Antibody Fv design against an Actinomycetes TetR family regulator

The target is a TetR family transcriptional regulator from Actinomycetes, and the binder is an antibody Fv. All structures and binding outcomes here come from a prediction model, not from measurement.

Target sequence: MARGSRERIITGAVGMLARGGTKHTSVRKLAEQAGTPLGSTYYYFPDGMAQLVNEAVEHAGGQVTSALECALAAGPLRGLSGLIGWWRRILVASEFEEGCPVLSIAVTESRNGPTQQAVESASRVFRQWSEALVDSLVLHGVERDRAEEVATLTVCSIEGSVGVCRAEGSTRALDHVESMLVRAIADALPEEERP

Starting design: VH: EVQLQQSGTVLARPGTSVKMSCKASGYTGTARSRHWVKQRPGQGLEWIGSIALKNGATNYKQKFKGKAKLTAVTSASTAYMEVNSLTNEDSAVYYCTRSIDFNILAYWGQGTLVTVSA VL: DIQMTQTTSSLSASLGDRVTIGCRASQDIGVILNWYQQKPDGAVRLLIYYPKVLRSGVPSRFSGSGSGTHFSLTISNLEQEDIGTYFCHQDLDDPQTFGSGTKLEIK

Structure prediction before any mutation:
């Protein structure tokens, strides 16, 4: 069975999580959507839905991490613009049916339940996003403790606003959060780095 | 305070070259690019190109490739622009700027007036 | 290349007026838009970046708005020192480009 089939199943699982979690789907449904026999699907994912969900979180998280790091090469404000732009595109293209698949796991699943590994992966992904922002801010002269506060605010407020945008059917909340985050980042920068 | 000081007015003949300078003071970093902007009399602003002081990497608007040459002396925080084969179309004020973050042109020099006349 | 269009080349207004200067991008530039003021003596300064955020030291009577392709700069309660030419600027893509400028004069 080709790598393309495995990737199609993971991509389907990411979409499932982005639309609100695991409740109304199954390994069988994801295999059918990917055009993959169920037997072969369990060969690739012997631990079933728990494995699929974990790999979907890691896959989705990694894509955002890569895009964020690329944008941060131009500085922390460019990184913010890239991260906001990433979620704006997903919200608009999905007609506000999709949100963040990583947050979906973080809010719906127990750290002590059958999807514990996926929750741990979500935690690692959030740390990766925060650390990328911290590293950029520190490189531009922000003290680490302050950079950690700004990065935490950035990740948390964007993630919260994506959820609100999904519920409202508009980008209003994300736009407001963006405005405030631009000011927060600019205020944290030393004078010679501040626009 | 960050300041950019540009070299003085140049009166030049057609067919010659001019090299102008832009020195930054008020900070010690080399992480930012220097940009050059042209303004002909009564006209708007036109971006020429940029040079990264860190590694000397340049990027030019197509019409200025081969016409303008950007260089820098990183230890002196000084960028240079040479404009060759001067014609009347090169008569302009040339601004030097220092970017931050995006490529926001946050700091501007006072401009260098170049007048090309026979 | 991304073209920046300012259709109004000059404005004449009275002290205390509210004026609005428009800027349009030829393609979606998101929020990668800046505004500059050129004083009559030629001095240029950054006013606004991330189209809504005022640079430190810029009076609060200046404001900016927009995203994507449509942007505006508004000056409320116009003062004599606001005389000059205002340029929008995109830095999303090289070559970076400016609008043609809007010259503001006080009656």
């Amino acid at each position: 069975m080709a790598r393309g089939s495995r990737e199609r199943i993971i991509t389907g699982a990411v979409g499932m999580l982005a639309r609100g979690g695991t409740k109304h789907t199954s390994v069988r449904k994801l295999a059918e959507q990917a055009g993959t026999p169920l037997g072969s699907t369990y060969y690739y994912f012997p631990d079933g839905m728990a494995q699929l969900v974990n790999e979907a979180v890691e896959h989705a998280g990694g894509q955002v991490t890569s895009a964020l790091e690329c944008a941060l090469a131009a500085g922390p404000l460019r990184g913010l613009s890239g991260l906001i732009g990433w979620w704006r595109r997903i919200l608009v293209a999905s007609e506000f049916e999709e949100g963040c698949p990583v947050l979906s796991i973080a809010v719906t699943e127990s750290r002590n339940g059958p999807t514990q590994q996926a929750v741990e992966s979500a935690s690692r992904v959030f740390r990766q996003w925060s650390e990328a922002l911290v590293d950029s801010l520190v490189l531009h002269g922000v003290e680490r403790d302050r950079a950690e506060e700004v990065a935490t605010l950035t990740v948390c407020s964007i993630e919260g606003s994506v959820g609100v945008c999904r519920a409202e059917g508009s980008t209003r909340a994300l736009d407001h959060v963006e405005s405030m985050l631009v000011r927060a980042i600019a205020d944290a920068l030393p004078e010679e780095e501040r626009p | 305070e960050v300041q950019l000081q540009q070299s003085g007015t140049v009166l030049a003949r057609p067919g010659t070259s001019v090299k102008m300078s832009c020195k930054a003071s008020g900070y010690t970093g080399t992480a930012r690019s220097r940009h050059w902007v042209k303004q002909r009399p009564g006209q708007g602003l036109e971006w020429i190109g940029s040079i990264a002081l860190k590694n000397g990497a340049t990027n030019y608007k197509q019409k200025f490739k081969g016409k303008a040459k950007l260089t820098a002396v990183t230890s002196a925080s000084t960028a240079y622009m040479e404009v060759n084969s001067l014609t009347n179309e090169d008569s302009a004020v040339y601004y030097c700027t220092r970017s931050i973050d995006f490529n926001i042109l946050a700091y501007w020099g006072q401009g260098t007036l170049v007048t090309v006349s026979a | 290349d991304i073209q920046m269009t300012q259709t109004t080349s000059s404005l004449s207004a009275s002290l205390g007026d509210r004026v609005t200067i428009g800027c349009r991008a030829s393609q979606d530039i998101g929020v990668i838009l800046n505004w500059y003021q050129q004083k009559p003596d030629g001095a240029v300064r950054l006013l606004i970046y991330y189209p809504k955020v005022l640079r430190s030291g810029v009076p609060s009577r200046f404001s900016g708005s927009g995203s994507g392709t449509h942007f505006s700069l508004t000056i409320s309660n116009l003062e004599q020192e606001d005389i000059g030419t205002y340029f929008c600027h995109q830095d999303l893509d090289d070559p970076q480009t400016f609008g043609s400028g809007t010259k503001l004069e006080i009656k």

Residues are numbered sequentially along each chain, without an antibody numbering scheme. The target site combines a mostly helical surface (L77, R78, S81, E178, V182) with the acidic end of the sequence (E192 to P195). In the starting design, heavy-chain R32 and R98 form salt bridges with target E193, while heavy-chain D101 hydrogen-bonds to the backbone of target L77 and R78. Light-chain Y49, Y50, V53 and R55 cover the stretch from target S81 across V182 to P195. Each candidate is made from, and compared with, the best design so far, called the template.

1. Heavy-chain I100V ranks higher than the starting design and becomes the template. In CDR-H3, the isoleucine rests against target P195, whereas the valine touches both E193 and P195. Other heavy-chain residues join in: Y27 meets target E192, A106 meets P195, and Y107 hydrogen-bonds to the backbone of E191. Valine keeps the branched, nonpolar shape with one carbon fewer, which may let the end of the target settle closer.

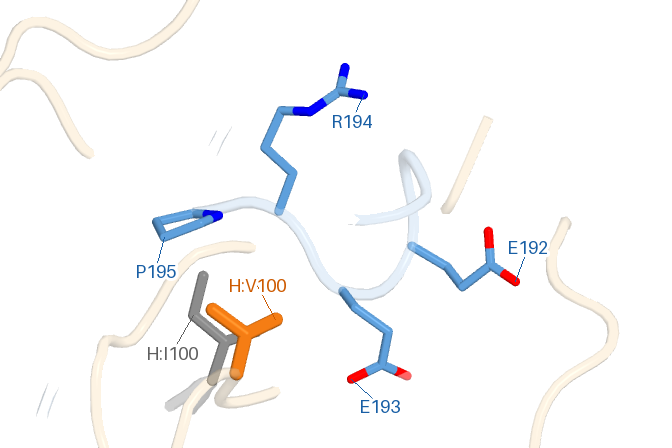
Heavy-chain I100V beside target E192 to P195, with the old side chain in gray, the new one in orange and target residues in blue. Throughout, dashed lines are the polar contacts of just the one model drawn; the text counts only contacts that most of the models share.

2. Light-chain Y49F/Y50F is less likely to bind, by the model. Both swaps remove a hydroxyl and keep the ring. Framework position 49 stays on target P195 but trades L77 for V182. In CDR-L2, F50 still lies against target L77, S81 and V182, but loses the tyrosine's hydrogen bonds to E178 and the S81 backbone. Those lost bonds are a plausible cause, though the two swaps cannot be separated here.

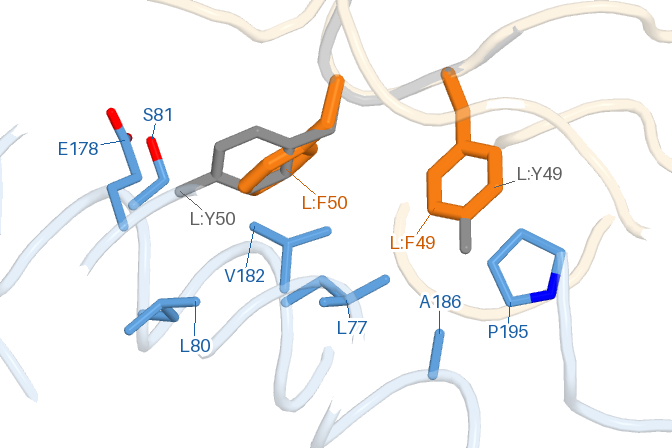
Light-chain Y49F/Y50F among target L77, S81, E178, V182 and P195.

3. Heavy-chain Y107S with light-chain V31H ranks lower. The CDR-H3 tyrosine hydrogen-bonds to the backbone of target E191, while the much shorter serine makes no lasting contact. In CDR-L1, the valine only grazes target S81 and E178, and the histidine adds a hydrogen bond to E178. The new bond may not make up for the lost one, or the histidine may carry a cost of its own.

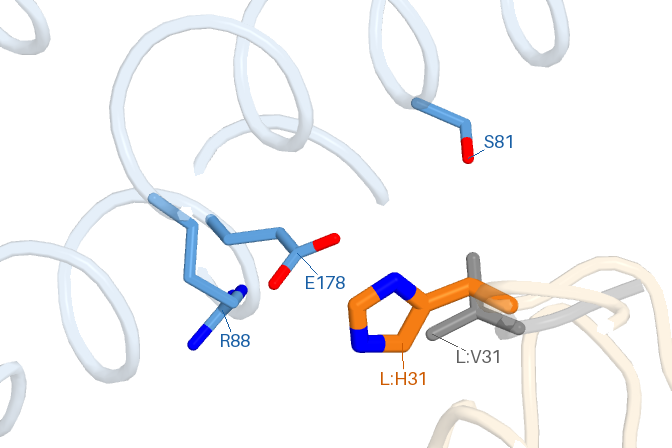
Light-chain V31H near target S81, R88 and E178.

4. With light-chain Y49V, the candidate ranks far lower. The tyrosine touches both target L77 and P195, linking the helical surface to the end of the sequence. With valine, the model cannot place the antibody reliably, so there are no new contacts to read. A short side chain probably cannot span that gap.

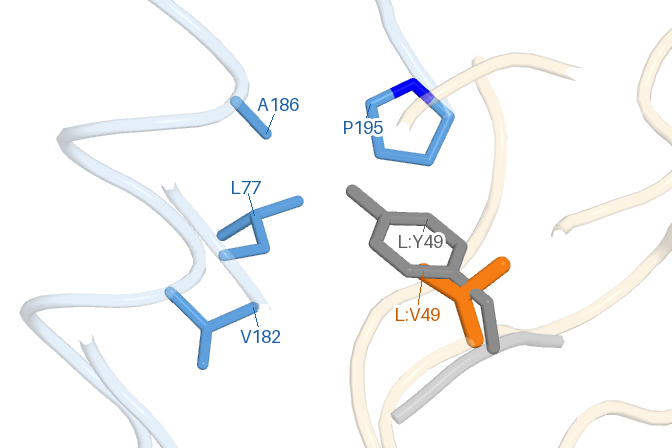
Light-chain Y49V with target L77, V182, A186 and P195.

5. Light-chain Y50L is much less likely to bind, by the model. The tyrosine lies against target L77, S81, E178 and V182 and supplies hydrogen bonds as well. Leucine keeps the nonpolar character but has neither ring nor hydroxyl, and the predicted complex becomes uncertain. The complex stays defined with phenylalanine in candidate 2, which suggests that the flat ring matters here.

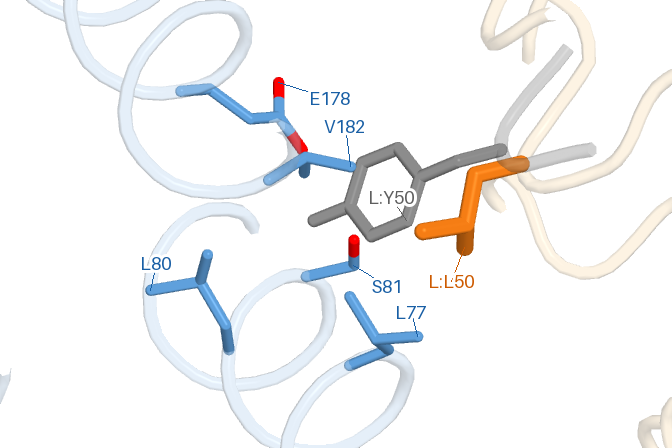
Light-chain Y50L with target L77, L80, S81, E178 and V182.

6. Heavy-chain R98N with light-chain Y50P also ranks far lower. The CDR-H3 arginine forms a salt bridge with target E193 and a hydrogen bond to the E192 backbone, and asparagine is both shorter and neutral. Proline removes the ring at light-chain position 50 and constrains the loop. No dependable binding arrangement emerges. Since replacing Y50 alone is already costly, this candidate says little about R98 itself.

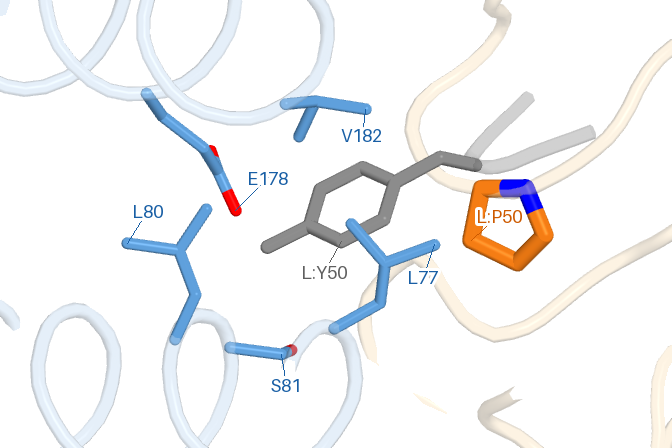
Light-chain Y50P with target L77, L80, S81, E178 and V182.

7. Light-chain Y49L falls far lower in the ranking than the template. Leucine is larger than the valine of candidate 4, yet the model again finds no convincing placement once the tyrosine between target L77 and P195 is gone. Nonpolar bulk seems insufficient here, and the reach and flat face of an aromatic ring are the likely requirement.

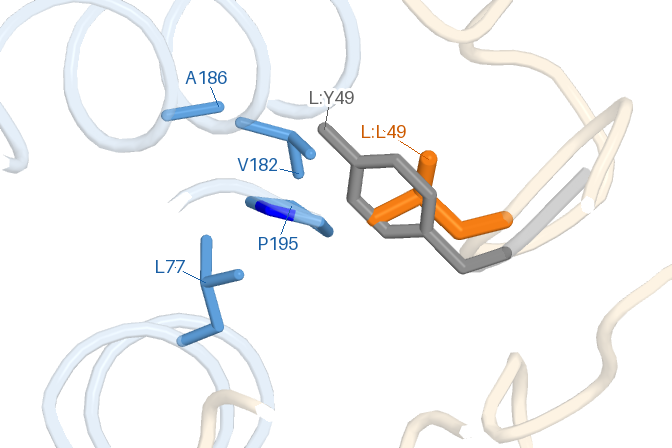
Light-chain Y49L with target L77, V182, A186 and P195.

8. By the model, light-chain V53N is far less likely to bind. Both the old and new CDR-L2 side chains touch target V182, but asparagine sets a polar amide against that nonpolar residue, which may be the penalty. Nearby, light-chain Y49 loses target L77, light-chain Y50 loses its bond to the S81 backbone, and heavy-chain A106 leaves P195. New heavy-chain contacts with target R78, E193 and R194 evidently do not compensate.

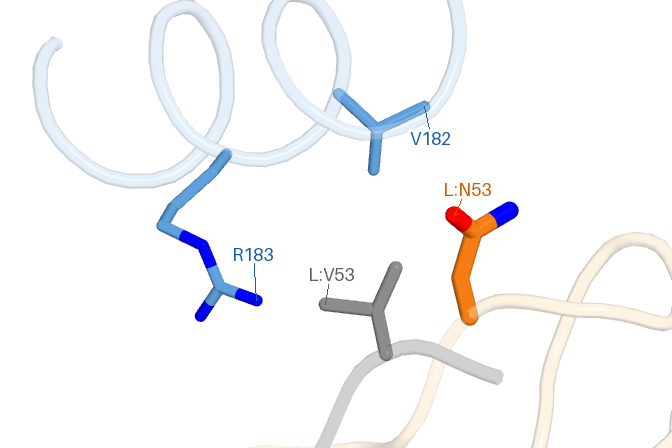
Light-chain V53N beside target V182 and R183.

9. Light-chain V31P ranks about level with the template, which stays as it is. The valine brushes target S81 and E178, and the proline sits against S81. This position appears peripheral enough to accept another small nonpolar residue without gain or loss.

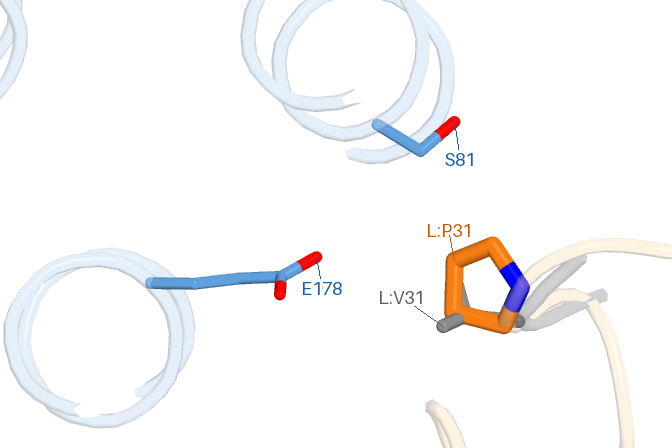
Light-chain V31P beside target S81 and E178.

10. Light-chain K52L ranks far lower. The CDR-L2 lysine makes only glancing contact with target R183, yet with leucine the model settles on no clear complex. The contacts do not explain so large a drop. A branched, nonpolar side chain may disturb the loop that carries light-chain Y50 and V53.

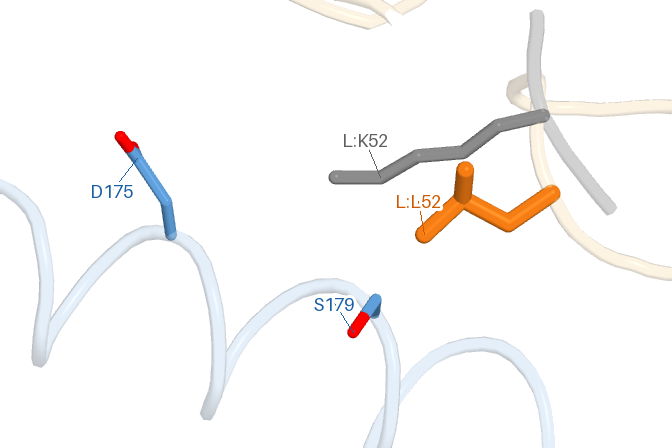
Light-chain K52L near target D175 and S179.

11. Heavy-chain F102G is more likely to bind, by the model, and becomes the template. The CDR-H3 phenylalanine leans on target A74 and R78. Glycine gives up that side-chain contact but keeps the backbone-to-backbone hydrogen bond with A74. Next door, heavy-chain D101 gains contact with target P76 and a hydrogen bond to the R78 backbone, so a smaller, more flexible loop tip may fit more closely. Light-chain Y49 loses target L77, and light-chain Y50 exchanges its bonds to S81 and E178 for one to the L77 backbone.

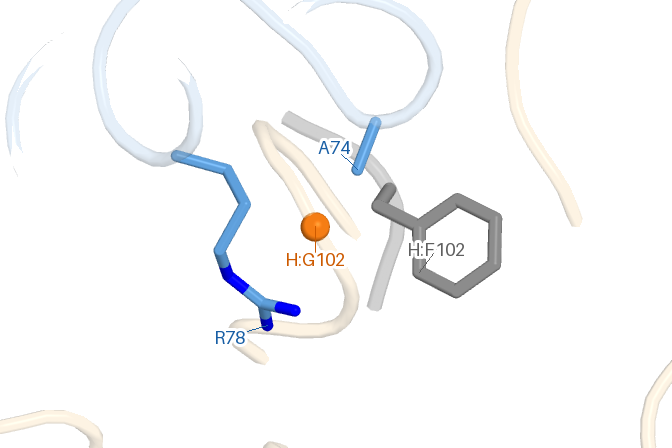
Heavy-chain F102G beside target A74 and R78.

12. Heavy-chain V100P with light-chain Y50F ranks lower. The proline keeps target E193 but contacts R194 in place of P195. The phenylalanine stays on target L77 and V182 and reaches S81, but lacks the tyrosine's hydrogen bonds to the L77 and R78 backbone. Heavy-chain G29 and R32 add contacts with target E192 and H140, respectively. As in candidate 2, the missing hydroxyl is a suspect, but the proline could also be responsible.

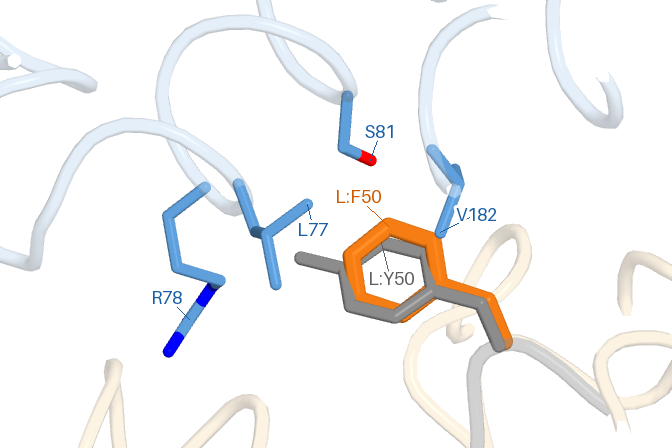
Light-chain Y50F with target L77, R78, S81 and V182.

13. Light-chain G30E/K52A ranks higher and is carried forward as the template. The CDR-L1 glycine has no stable contact, whereas the glutamate reaches target R89 and forms a salt bridge. The alanine, like the lysine, only skims target R183. Light-chain Y49 regains target L77, and light-chain Y50 picks up L80 and shifts its backbone bonding from L77 and R78 to S81. The new charge pair is an appealing explanation, though neither swap is tested alone. Because alanine is accepted, the drop in candidate 10 probably reflects leucine itself more than the lost charge.

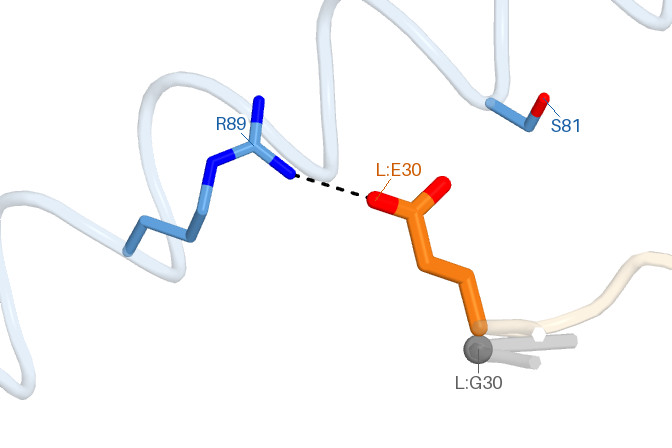
Light-chain G30E near target S81 and R89.

14. Light-chain I32Y leaves the ranking essentially unchanged and is not kept. The CDR-L1 isoleucine touches target R78. Tyrosine preserves that contact and adds a hydrogen bond to S81, but light-chain Y50 loses target L80. The gain and the loss may simply cancel.

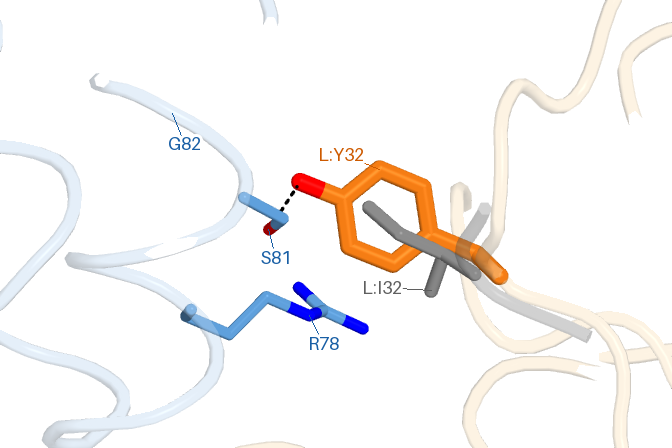
Light-chain I32Y beside target R78, S81 and G82.

The best design is candidate 13, which carries heavy-chain I100V/F102G and light-chain G30E/K52A. It ranks far higher than the starting design, and its interface is predicted with confidence.

Final design: VH: EVQLQQSGTVLARPGTSVKMSCKASGYTGTARSRHWVKQRPGQGLEWIGSIALKNGATNYKQKFKGKAKLTAVTSASTAYMEVNSLTNEDSAVYYCTRSVDGNILAYWGQGTLVTVSA VL: DIQMTQTTSSLSASLGDRVTIGCRASQDIEVILNWYQQKPDGAVRLLIYYPAVLRSGVPSRFSGSGSGTHFSLTISNLEQEDIGTYFCHQDLDDPQTFGSGTKLEIK

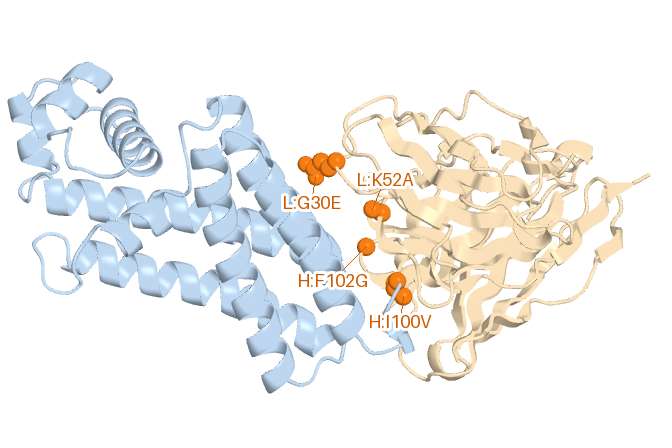
The final complex, with the target in pale blue, the binder in pale orange and the side chains that differ from the start as orange spheres.

Against this target, the predictions favor aromatic rings at light-chain positions 49 and 50, preferably tyrosines, covering the surface formed by target L77, S81, V182 and P195. They also favor a nonpolar valine at light-chain 53 against target V182. In CDR-H3, smaller residues do better: valine at heavy-chain 100 beside target E193 and P195, and glycine at 102, next to the backbone-binding D101.

Complementary charges surround this core in the best model. Heavy-chain R32 and R98 pair with target E193, light-chain D91 with target R78, and light-chain E30 with target R89, although none is tested alone. Heavy-chain Y107, which reaches the target E191 backbone, also looks worth keeping. Light-chain positions 31 and 32 allow some variation, but an added hydrogen bond there does not ensure a higher rank. The predictions argue against aliphatic replacements at light-chain 49 or 50, asparagine at 53, and leucine at 52, where alanine is tolerated.